The surface covered by this nanobody lies on a YafQ family toxin from a type II toxin-antitoxin system, and it combines a strand near the toxin's N terminus with neighboring helices. The strand offers backbone groups for hydrogen bonding, while the helices present a mixture of aliphatic and charged side chains. In the starting design, the binder's CDR3 loop runs along the strand and its CDR2 loop rests against the helices.

Target sequence: MTYTVHTTSKFERDIKRCKKRHLDINLLLETVEILKNTGSLPSQYHPHKLSGKYAGLWECHIQGDWLLIWSQDDTELILLFTDIGTHSDLF

Starting nanobody: QVQLVETGGGLVQPGGSLRLSCTASGYTFGDYAMNWVRQAPGKGLEWLSGISKDSILIYYVDSVKGRFTISRDNAKNTLYLQMNSLQPDDTAVYFCARAPEFSTSISAADYWGQGTQVTVSS

Here is the predicted structure of the unmutated complex.
Amino acid sequence: MTYTVHTTSKFERDIKRCKKRHLDINLLLETVEILKNTGSLPSQYHPHKLSGKYAGLWECHIQGDWLLIWSQDDTELILLFTDIGTHSDLF
Amino acid sequence: QVQLVETGGGLVQPGGSLRLSCTASGYTFGDYAMNWVRQAPGKGLEWLSGISKDSILIYYVDSVKGRFTISRDNAKNTLYLQMNSLQPDDTAVYFCARAPEFSTSISAADYWGQGTQVTVSS
């Protein structure tokens, strides 16, 4: 199954900042590709649902302390990427 | 007012190449994601490729990956599609479309060009 990928204005601003801080964009693109094609991630990414501020969203680890946050609709096959950054950037 | 004008279509032999251009006016081009979409005769719209405002996010539908290359030049307000290894089933009207944010869905597009015809035939 293949998901459609969407982003927010916040996510696109986050990416630009993270690129300047040496996030490997290729690792981000690989993570998104796996999610787009399967709707899930291998366990080394530590995917899990969030609570509190981001309740109902998913989080995973791309590289070191870089976190990716998205919402996922398995009925409509939609991925919406909302945030990317370190733990201190997002929390 | 927003205007998108596609050029570069035409008749080409199988295996050939074409480069499409989409010239934008009436808005700040560099603030928007852009897409290429096509419509084959008698068919619905098919999203082909999209590119974020800063070209960091680029995606292709599987059927064109490796053959087509999307790019943009924000200084020239122009979106491009380089199409290589064209086959008859690539025959379609090709549209550029603007979206507020990057998406792989045509439903995110808010303005469309008039389209340019690409015909791949012997």

Residues are numbered sequentially along each chain, with no antibody numbering scheme. All structures here are computed, so every effect on binding is a prediction and none is a measurement. Each mutant is made from, and compared with, the best design so far, called the reference, which is initially the starting nanobody.

## Mutant 1: F102K

Predicted binding by the F102K mutant falls far behind that of the reference. Phe102, in CDR3, lies against target Thr7, and its backbone hydrogen-bonds to target Thr7 and Glu12. With lysine, the binder cannot be placed reliably on the target. A flexible, charged side chain may be unable to support the loop as the phenyl ring does.

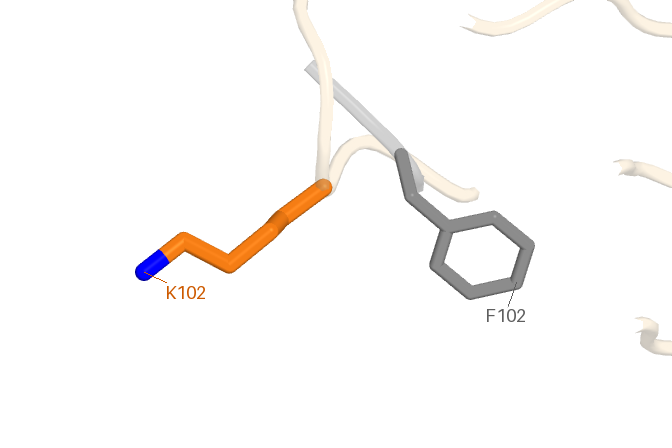
F102K, with the old binder overlaid on the new pose; in the close-ups, old side chains are gray, new ones orange and any target residues blue. Dashes in these pictures mark polar contacts in a single prediction; the discussion ignores those that don't recur across predictions.

## Mutant 2: F102Y

In terms of predicted binding, F102Y is a large step backward. Tyrosine retains the ring that meets target Thr7 and adds only a hydroxyl, yet the modeled complex is uncertain. The site may lack room or a polar partner for that hydroxyl, although there are no dependable new contacts to confirm this.

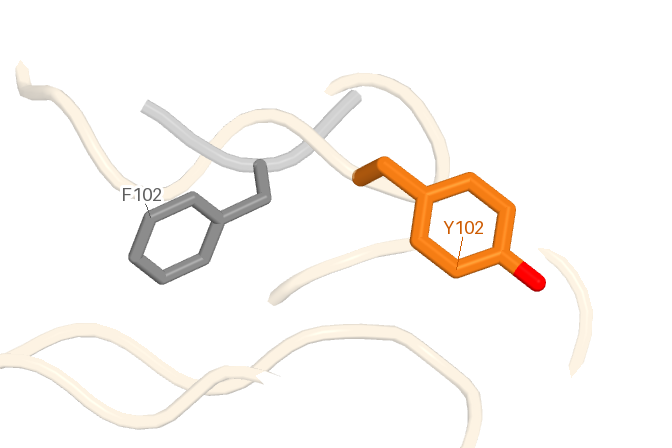
F102Y, with the old binder superimposed on the new pose.

## Mutant 3: T104N

Following T104N, the complex is predicted to be much less stable. Thr104 of CDR3 pairs its backbone with that of target Val5, forms a further hydrogen bond to that backbone and packs against the residue. The asparagine mutant has no well-defined binding mode. Threonine's β-branched shape favors extended chains, which may explain why polarity alone is insufficient here.

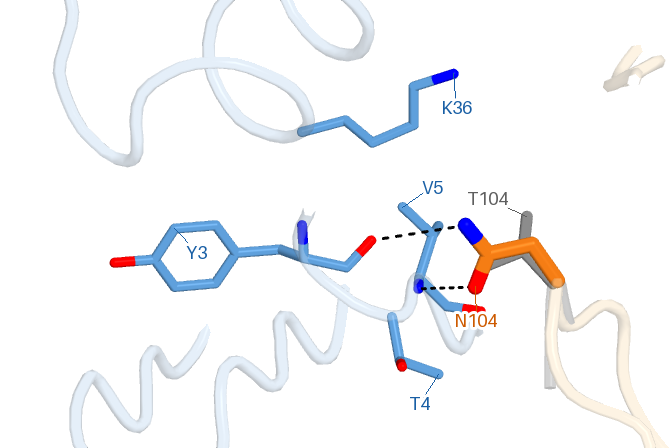
T104N beside target Tyr3, Thr4, Val5 and Lys36.

## Mutant 4: S52R/F102T

Should S52R/F102T be adopted, the target is expected to be held far more weakly. Ser52 of CDR2 only grazes target Glu12, while binder Phe102 sits against the strand. Arginine could in principle pair with the glutamate, but no trustworthy arrangement of the complex emerges. The added bulk and the lost ring cannot be judged separately.

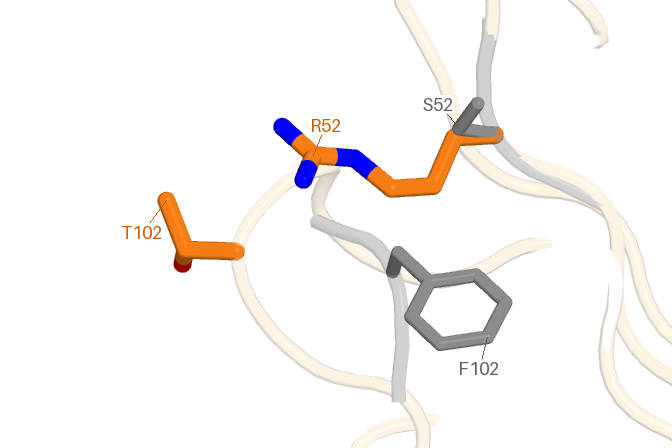
S52R/F102T, with the old binder overlaid on the new pose.

## Mutant 5: S103L

The computed effect of S103L on binding is strongly detrimental. Ser103 of CDR3 hydrogen-bonds to target His6 and to the backbone of target Val5. Leucine is larger and has no hydroxyl, so it probably suits this polar site poorly, though the mutant's placement is too uncertain to show how. The starting design remains the reference.

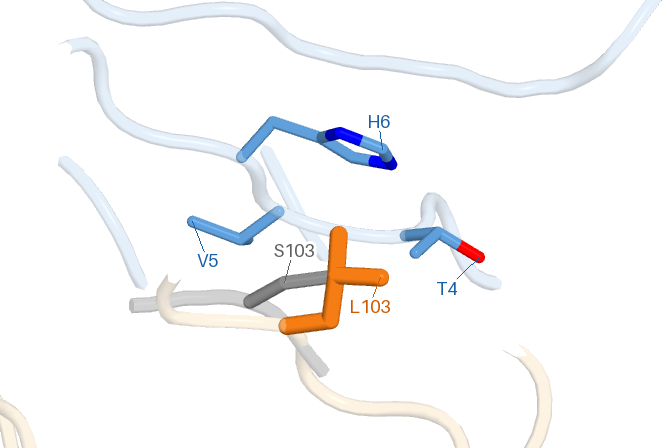
S103L beside target Thr4, Val5 and His6.

## Mutant 6: S52G/A109L

Predicted binding by the S52G/A109L mutant surpasses that of the reference. Binder Gly52 gives up the serine's marginal contact with target Glu12, and position 109 in CDR3 makes no persistent target contact as either alanine or leucine. Elsewhere, binder Asp54 now meets target Lys16, and binder Glu101 shifts its packing from target Thr7 to Ser9, approaching the like charge of target Glu12.

The benefit is presumably indirect, perhaps through loop conformation, and cannot be assigned to either mutation alone. Both are carried forward.

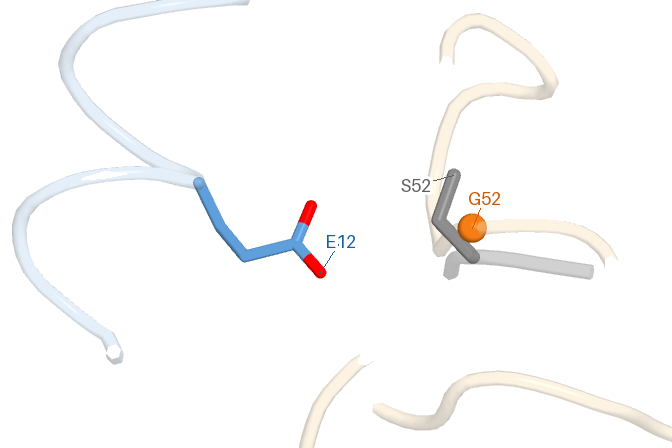
S52G beside target Glu12.

## Mutant 7: E101G

In terms of modeled binding, E101G is a step backward. Glu101 of CDR3 lies against target Thr8 and Ser9 and hydrogen-bonds to the latter, whereas glycine keeps no lasting contact. Binder Ser103 also loses its bond to the backbone of target Val5, suggesting that the disturbance spreads along the loop.

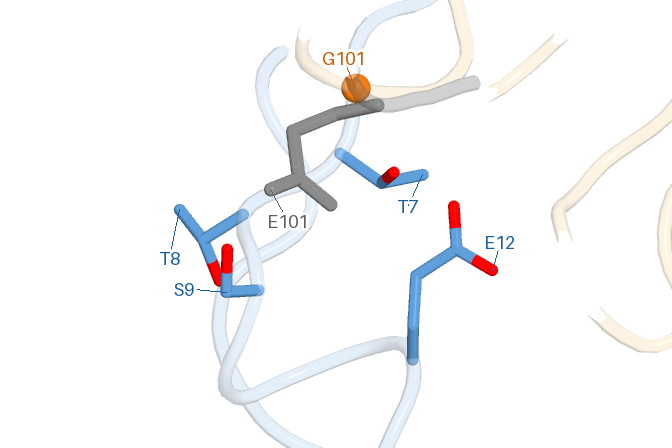
E101G with target Thr7, Thr8, Ser9 and Glu12.

## Mutant 8: I58Y

Following I58Y, the modeled complex is about as stable as before. Ile58 of CDR2 has no consistent contact with the target. The longer tyrosine reaches target Leu29, but binder Ser103 ceases to pack against target His6. These changes may offset each other or may both be minor, and Ile58 is retained.

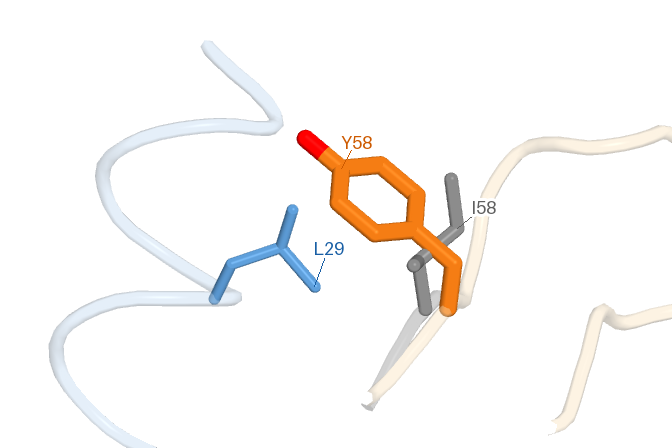
I58Y beside target Leu29.

## Mutant 9: I56L

With I56L adopted, the target is expected to be held more tightly. Ile56 of CDR2 rests against target Ile15, Lys19 and Ile25 on the helical surface. Leucine keeps the Ile15 and Lys19 contacts but leaves Ile25. Meanwhile, the backbone of binder Lys53 gains a hydrogen bond to target Glu12, and binder Ser103 loses packing against target His6.

Moving the side-chain branch away from the backbone may let CDR2 settle more favorably while preserving its hydrophobic character. Leu56 joins the reference.

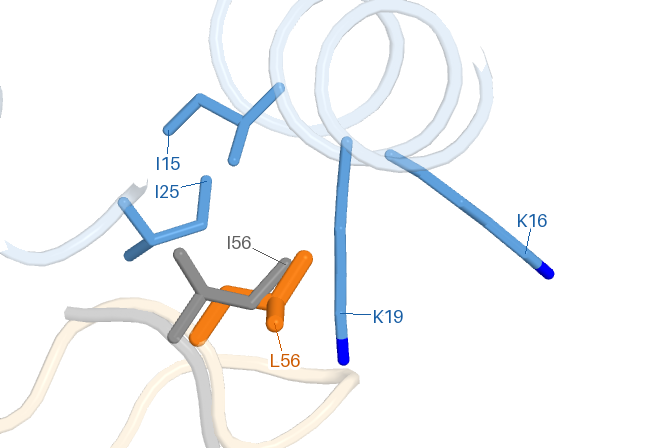
I56L among target Ile15, Lys16, Lys19 and Ile25.

## Mutant 10: E101Y

The predicted effect of E101Y on binding is severely detrimental. Tyrosine removes the binder's negative charge near target Glu12 and touches target Thr7, and binder Ser103 regains its packing on target His6. However, the glutamate's hydrogen bonds to target Ser9 disappear, along with its packing against Thr8 and Ser9. These interactions appear to matter more than relief of the charge repulsion.

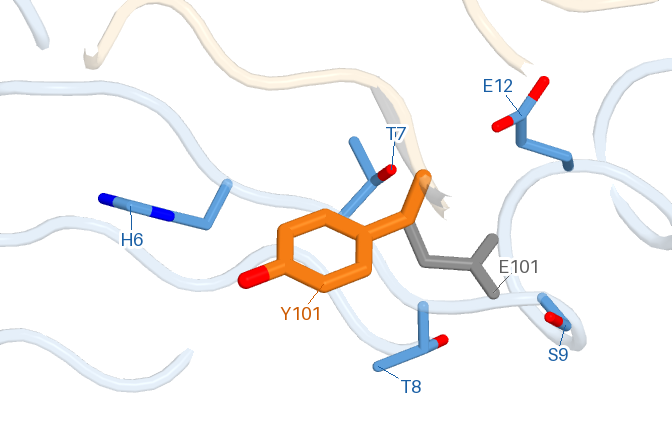
E101Y with target His6, Thr7, Thr8, Ser9 and Glu12.

## Mutant 11: Y59F

Computed binding by the Y59F mutant exceeds that of the reference. Tyr59 of CDR2 is well engaged with the helical surface in the starting design, but in the current reference it only brushes target Glu33. Phenylalanine packs against target Leu29, Val32 and Glu33. Binder Lys53 also gains a hydrogen bond to target Ser9 and binder Leu56 reaches target Lys16, while the backbone of binder Phe102 releases target Glu12.

Without a hydroxyl that needs water or a bonding partner, the ring can plausibly sit closer to this largely nonpolar patch. Phe59 is carried forward.

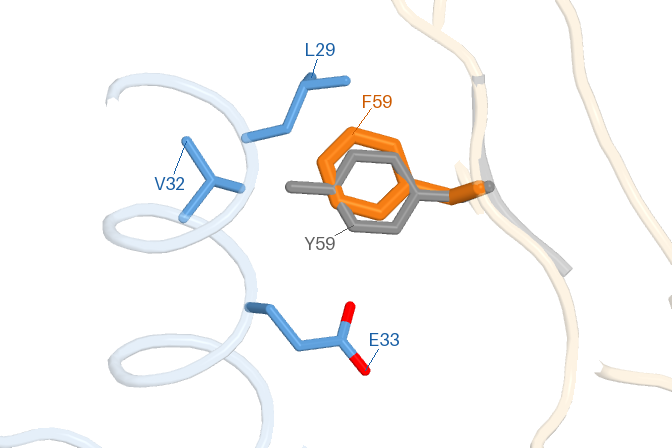
Y59F beside target Leu29, Val32 and Glu33.

## Mutant 12: I58V

In terms of predicted binding, I58V is neither a gain nor a loss. Isoleucine and valine both make only glancing contact with target Leu29. Together with the tyrosine result, this suggests that binder position 58 is peripheral and tolerates changes in size. The reference keeps isoleucine.

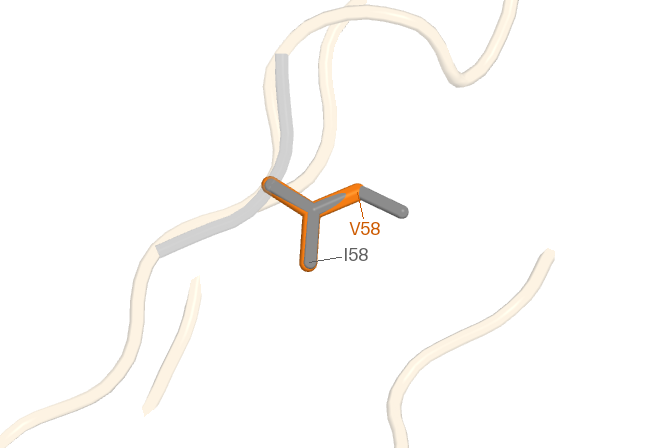
The I58V site on the binder.

## Mutant 13: F102H

Following F102H, the complex is predicted to be less stable. Histidine preserves the backbone hydrogen bonds to target Thr7 but loses the phenyl ring's packing against target Val5 and Thr7. Binder Phe59 shifts from target Leu29 to Val5, while binder Leu57 and Glu101 lose packing on target Glu12 and Ser9, respectively. The smaller, more polar ring seems to fill this site inadequately even when the backbone stays paired.

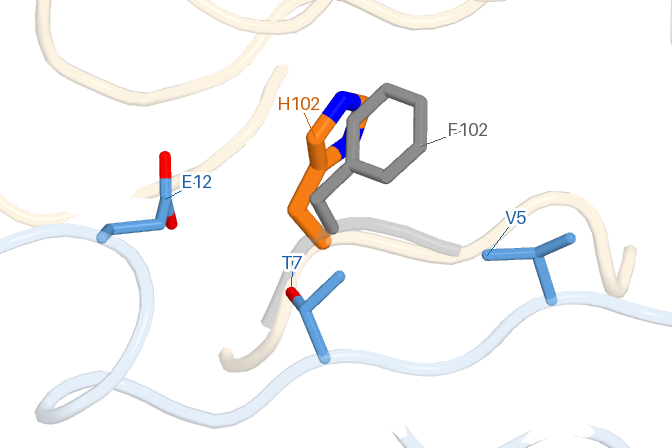
F102H with target Val5, Thr7 and Glu12.

## Mutant 14: K53R

Should K53R be adopted, the target is expected to be held about equally tightly. Arginine preserves the contacts of this CDR2 lysine with target Ser9 and Glu12 and adds a salt bridge to Glu12. At the same time, binder Glu101 loses its hydrogen bonds and packing with Ser9. The new ion pair may merely compensate for that loss, and Lys53 stays.

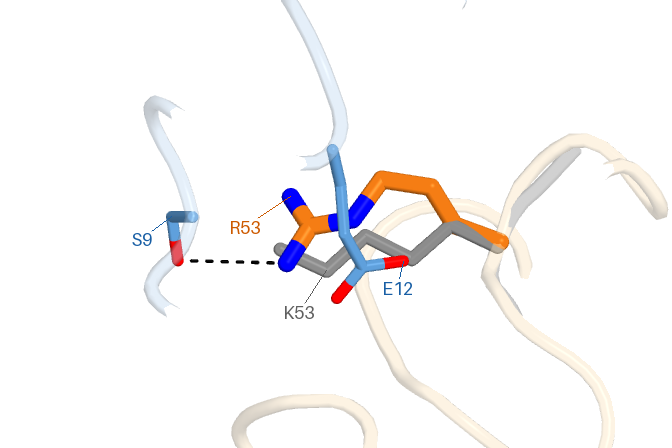
K53R beside target Ser9 and Glu12.

## Mutant 15: E101N

The modeled effect of E101N on binding is essentially neutral. Asparagine still touches target Thr8 and hydrogen-bonds to target Ser9, including its backbone. Binder Phe102 recovers its backbone bond to target Glu12, while binder Lys53 loses its bond to Ser9. Set beside glycine and tyrosine, this result implies that position 101 needs a well-placed hydrogen-bonding group more than a charge. The reference is unchanged.

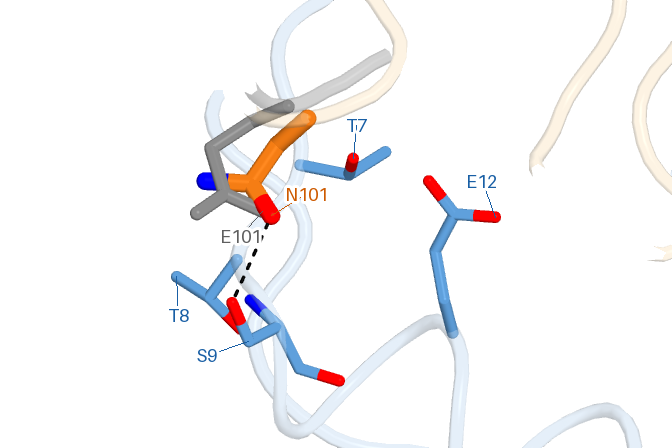
E101N with target Thr7, Thr8, Ser9 and Glu12.

## Mutant 16: D54K/S103K

Predicted binding by the D54K/S103K mutant trails that of the reference by a wide margin. In CDR2, the salt bridge from Asp54 to target Lys16 gives way to neighboring positive charges. In CDR3, Lys103 still touches target His6 but lacks the serine's hydrogen bonds to His6 and the Val5 backbone. Binder Phe102 also loses part of its hold on target Thr7. Both repulsion and lost hydrogen bonding could contribute, in unknown proportions.

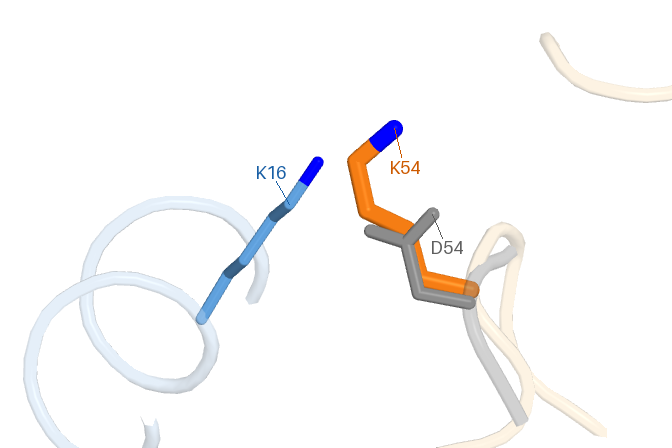
D54K beside target Lys16.

## Mutant 17: G52K

In terms of computed binding, G52K is a major setback. Binder Gly52 lies just within reach of target Glu12, but introducing an opposite charge leaves the complex without a credible arrangement. Lack of room for a long side chain is a possible cause, and is consistent with the earlier double mutant containing Arg52.

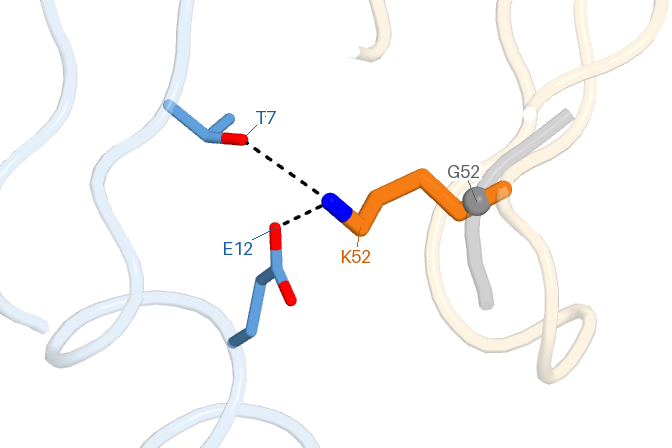
G52K with target Thr7 and Glu12.

## Mutant 18: K53M

Following K53M, the predicted stability of the complex is little changed. Methionine keeps the packing and backbone hydrogen bond to target Glu12 but loses the lysine's bond to target Ser9. Binder Glu101 also loses some contact with Ser9, and binder Leu57 shifts from target Phe11 to Thr7. Since lysine, arginine and methionine perform similarly, positive charge appears dispensable here. The mutation is not carried forward.

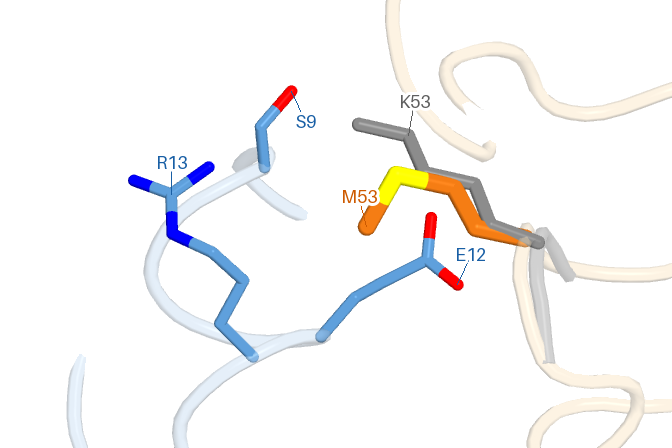
K53M with target Ser9, Glu12 and Arg13.

## Mutant 19: F102S/T104Y

Should F102S/T104Y be adopted, the target is predicted to be held much more weakly. Both CDR3 positions keep their backbone pairing with the strand, but Ser102 loses packing on target Val5 and a hydrogen bond to target Thr7. Binder Tyr104 reaches target Glu12 while giving up the threonine's additional bond to the Val5 backbone. Binder Lys53 and Glu101 lose hydrogen bonds as well. The result agrees with earlier losses at both positions, but does not separate their effects.

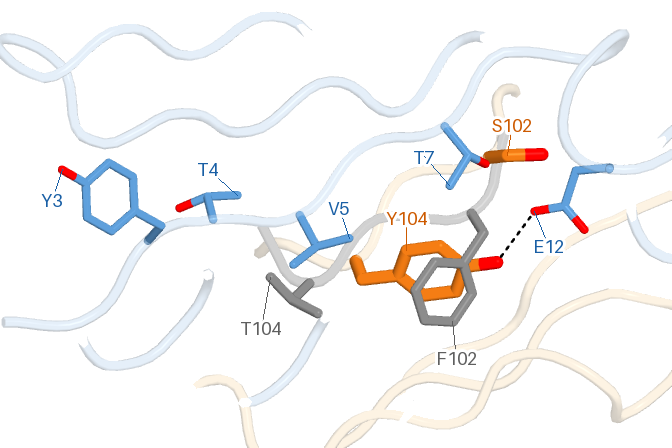
F102S/T104Y with target Tyr3, Thr4, Val5, Thr7 and Glu12.

## The final design and the target's preferences

The best design overall is mutant 11, which carries S52G/I56L/Y59F/A109L and is predicted to bind far better than the starting nanobody, with a confidently modeled interface.

Final sequence: QVQLVETGGGLVQPGGSLRLSCTASGYTFGDYAMNWVRQAPGKGLEWLSGIGKDSLLIFYVDSVKGRFTISRDNAKNTLYLQMNSLQPDDTAVYFCARAPEFSTSISALDYWGQGTQVTVSS

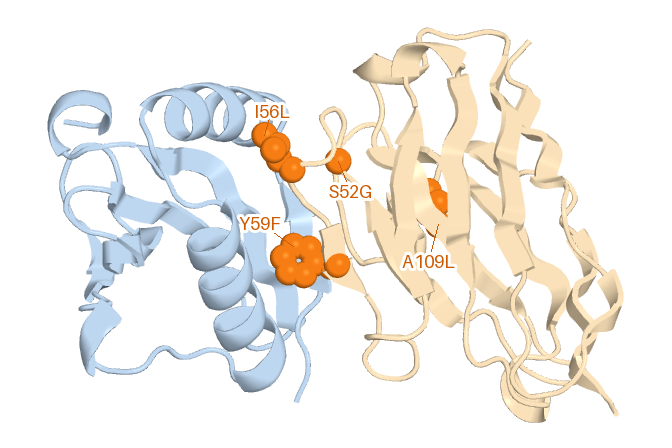
The whole final complex, with the target pale blue, the binder pale orange and the side chains that differ from the start as orange spheres.

Along the target strand, the predictions favor a CDR3 that pairs with the backbone of Val5 and Thr7 and supports that pairing with closely fitting side chains. On the binder, this means phenylalanine at 102, a small hydroxyl-bearing serine at 103 and threonine at 104. Binder position 101 calls for a polar group that can hydrogen-bond to target Ser9, which either glutamate or asparagine supplies.

On the helices, the predictions favor nonpolar packing by CDR2, with Leu56 against target Ile15, Lys16 and Lys19, and Phe59 against target Leu29, Val32 and Glu33. Binder Leu57 adds packing around target Phe11 and Ile15. Salt bridges join binder Asp54 to target Lys16 and framework Lys65 to target Glu33, although neither these residues nor Leu57 are tested in isolation. Binder position 52 is best kept small, with Gly52 and Leu109 supported only as a pair, whereas positions 53 and 58 allow some variety.

The changes the predictions disfavor are long, basic side chains at 52, glycine or tyrosine at 101, and every replacement tried from 102 to 104, even one as modest as an added hydroxyl. Charge reversal at 54 is also suspect. A new contact with this target appears to be worth little when it displaces the hydrogen bonds and packing already in place.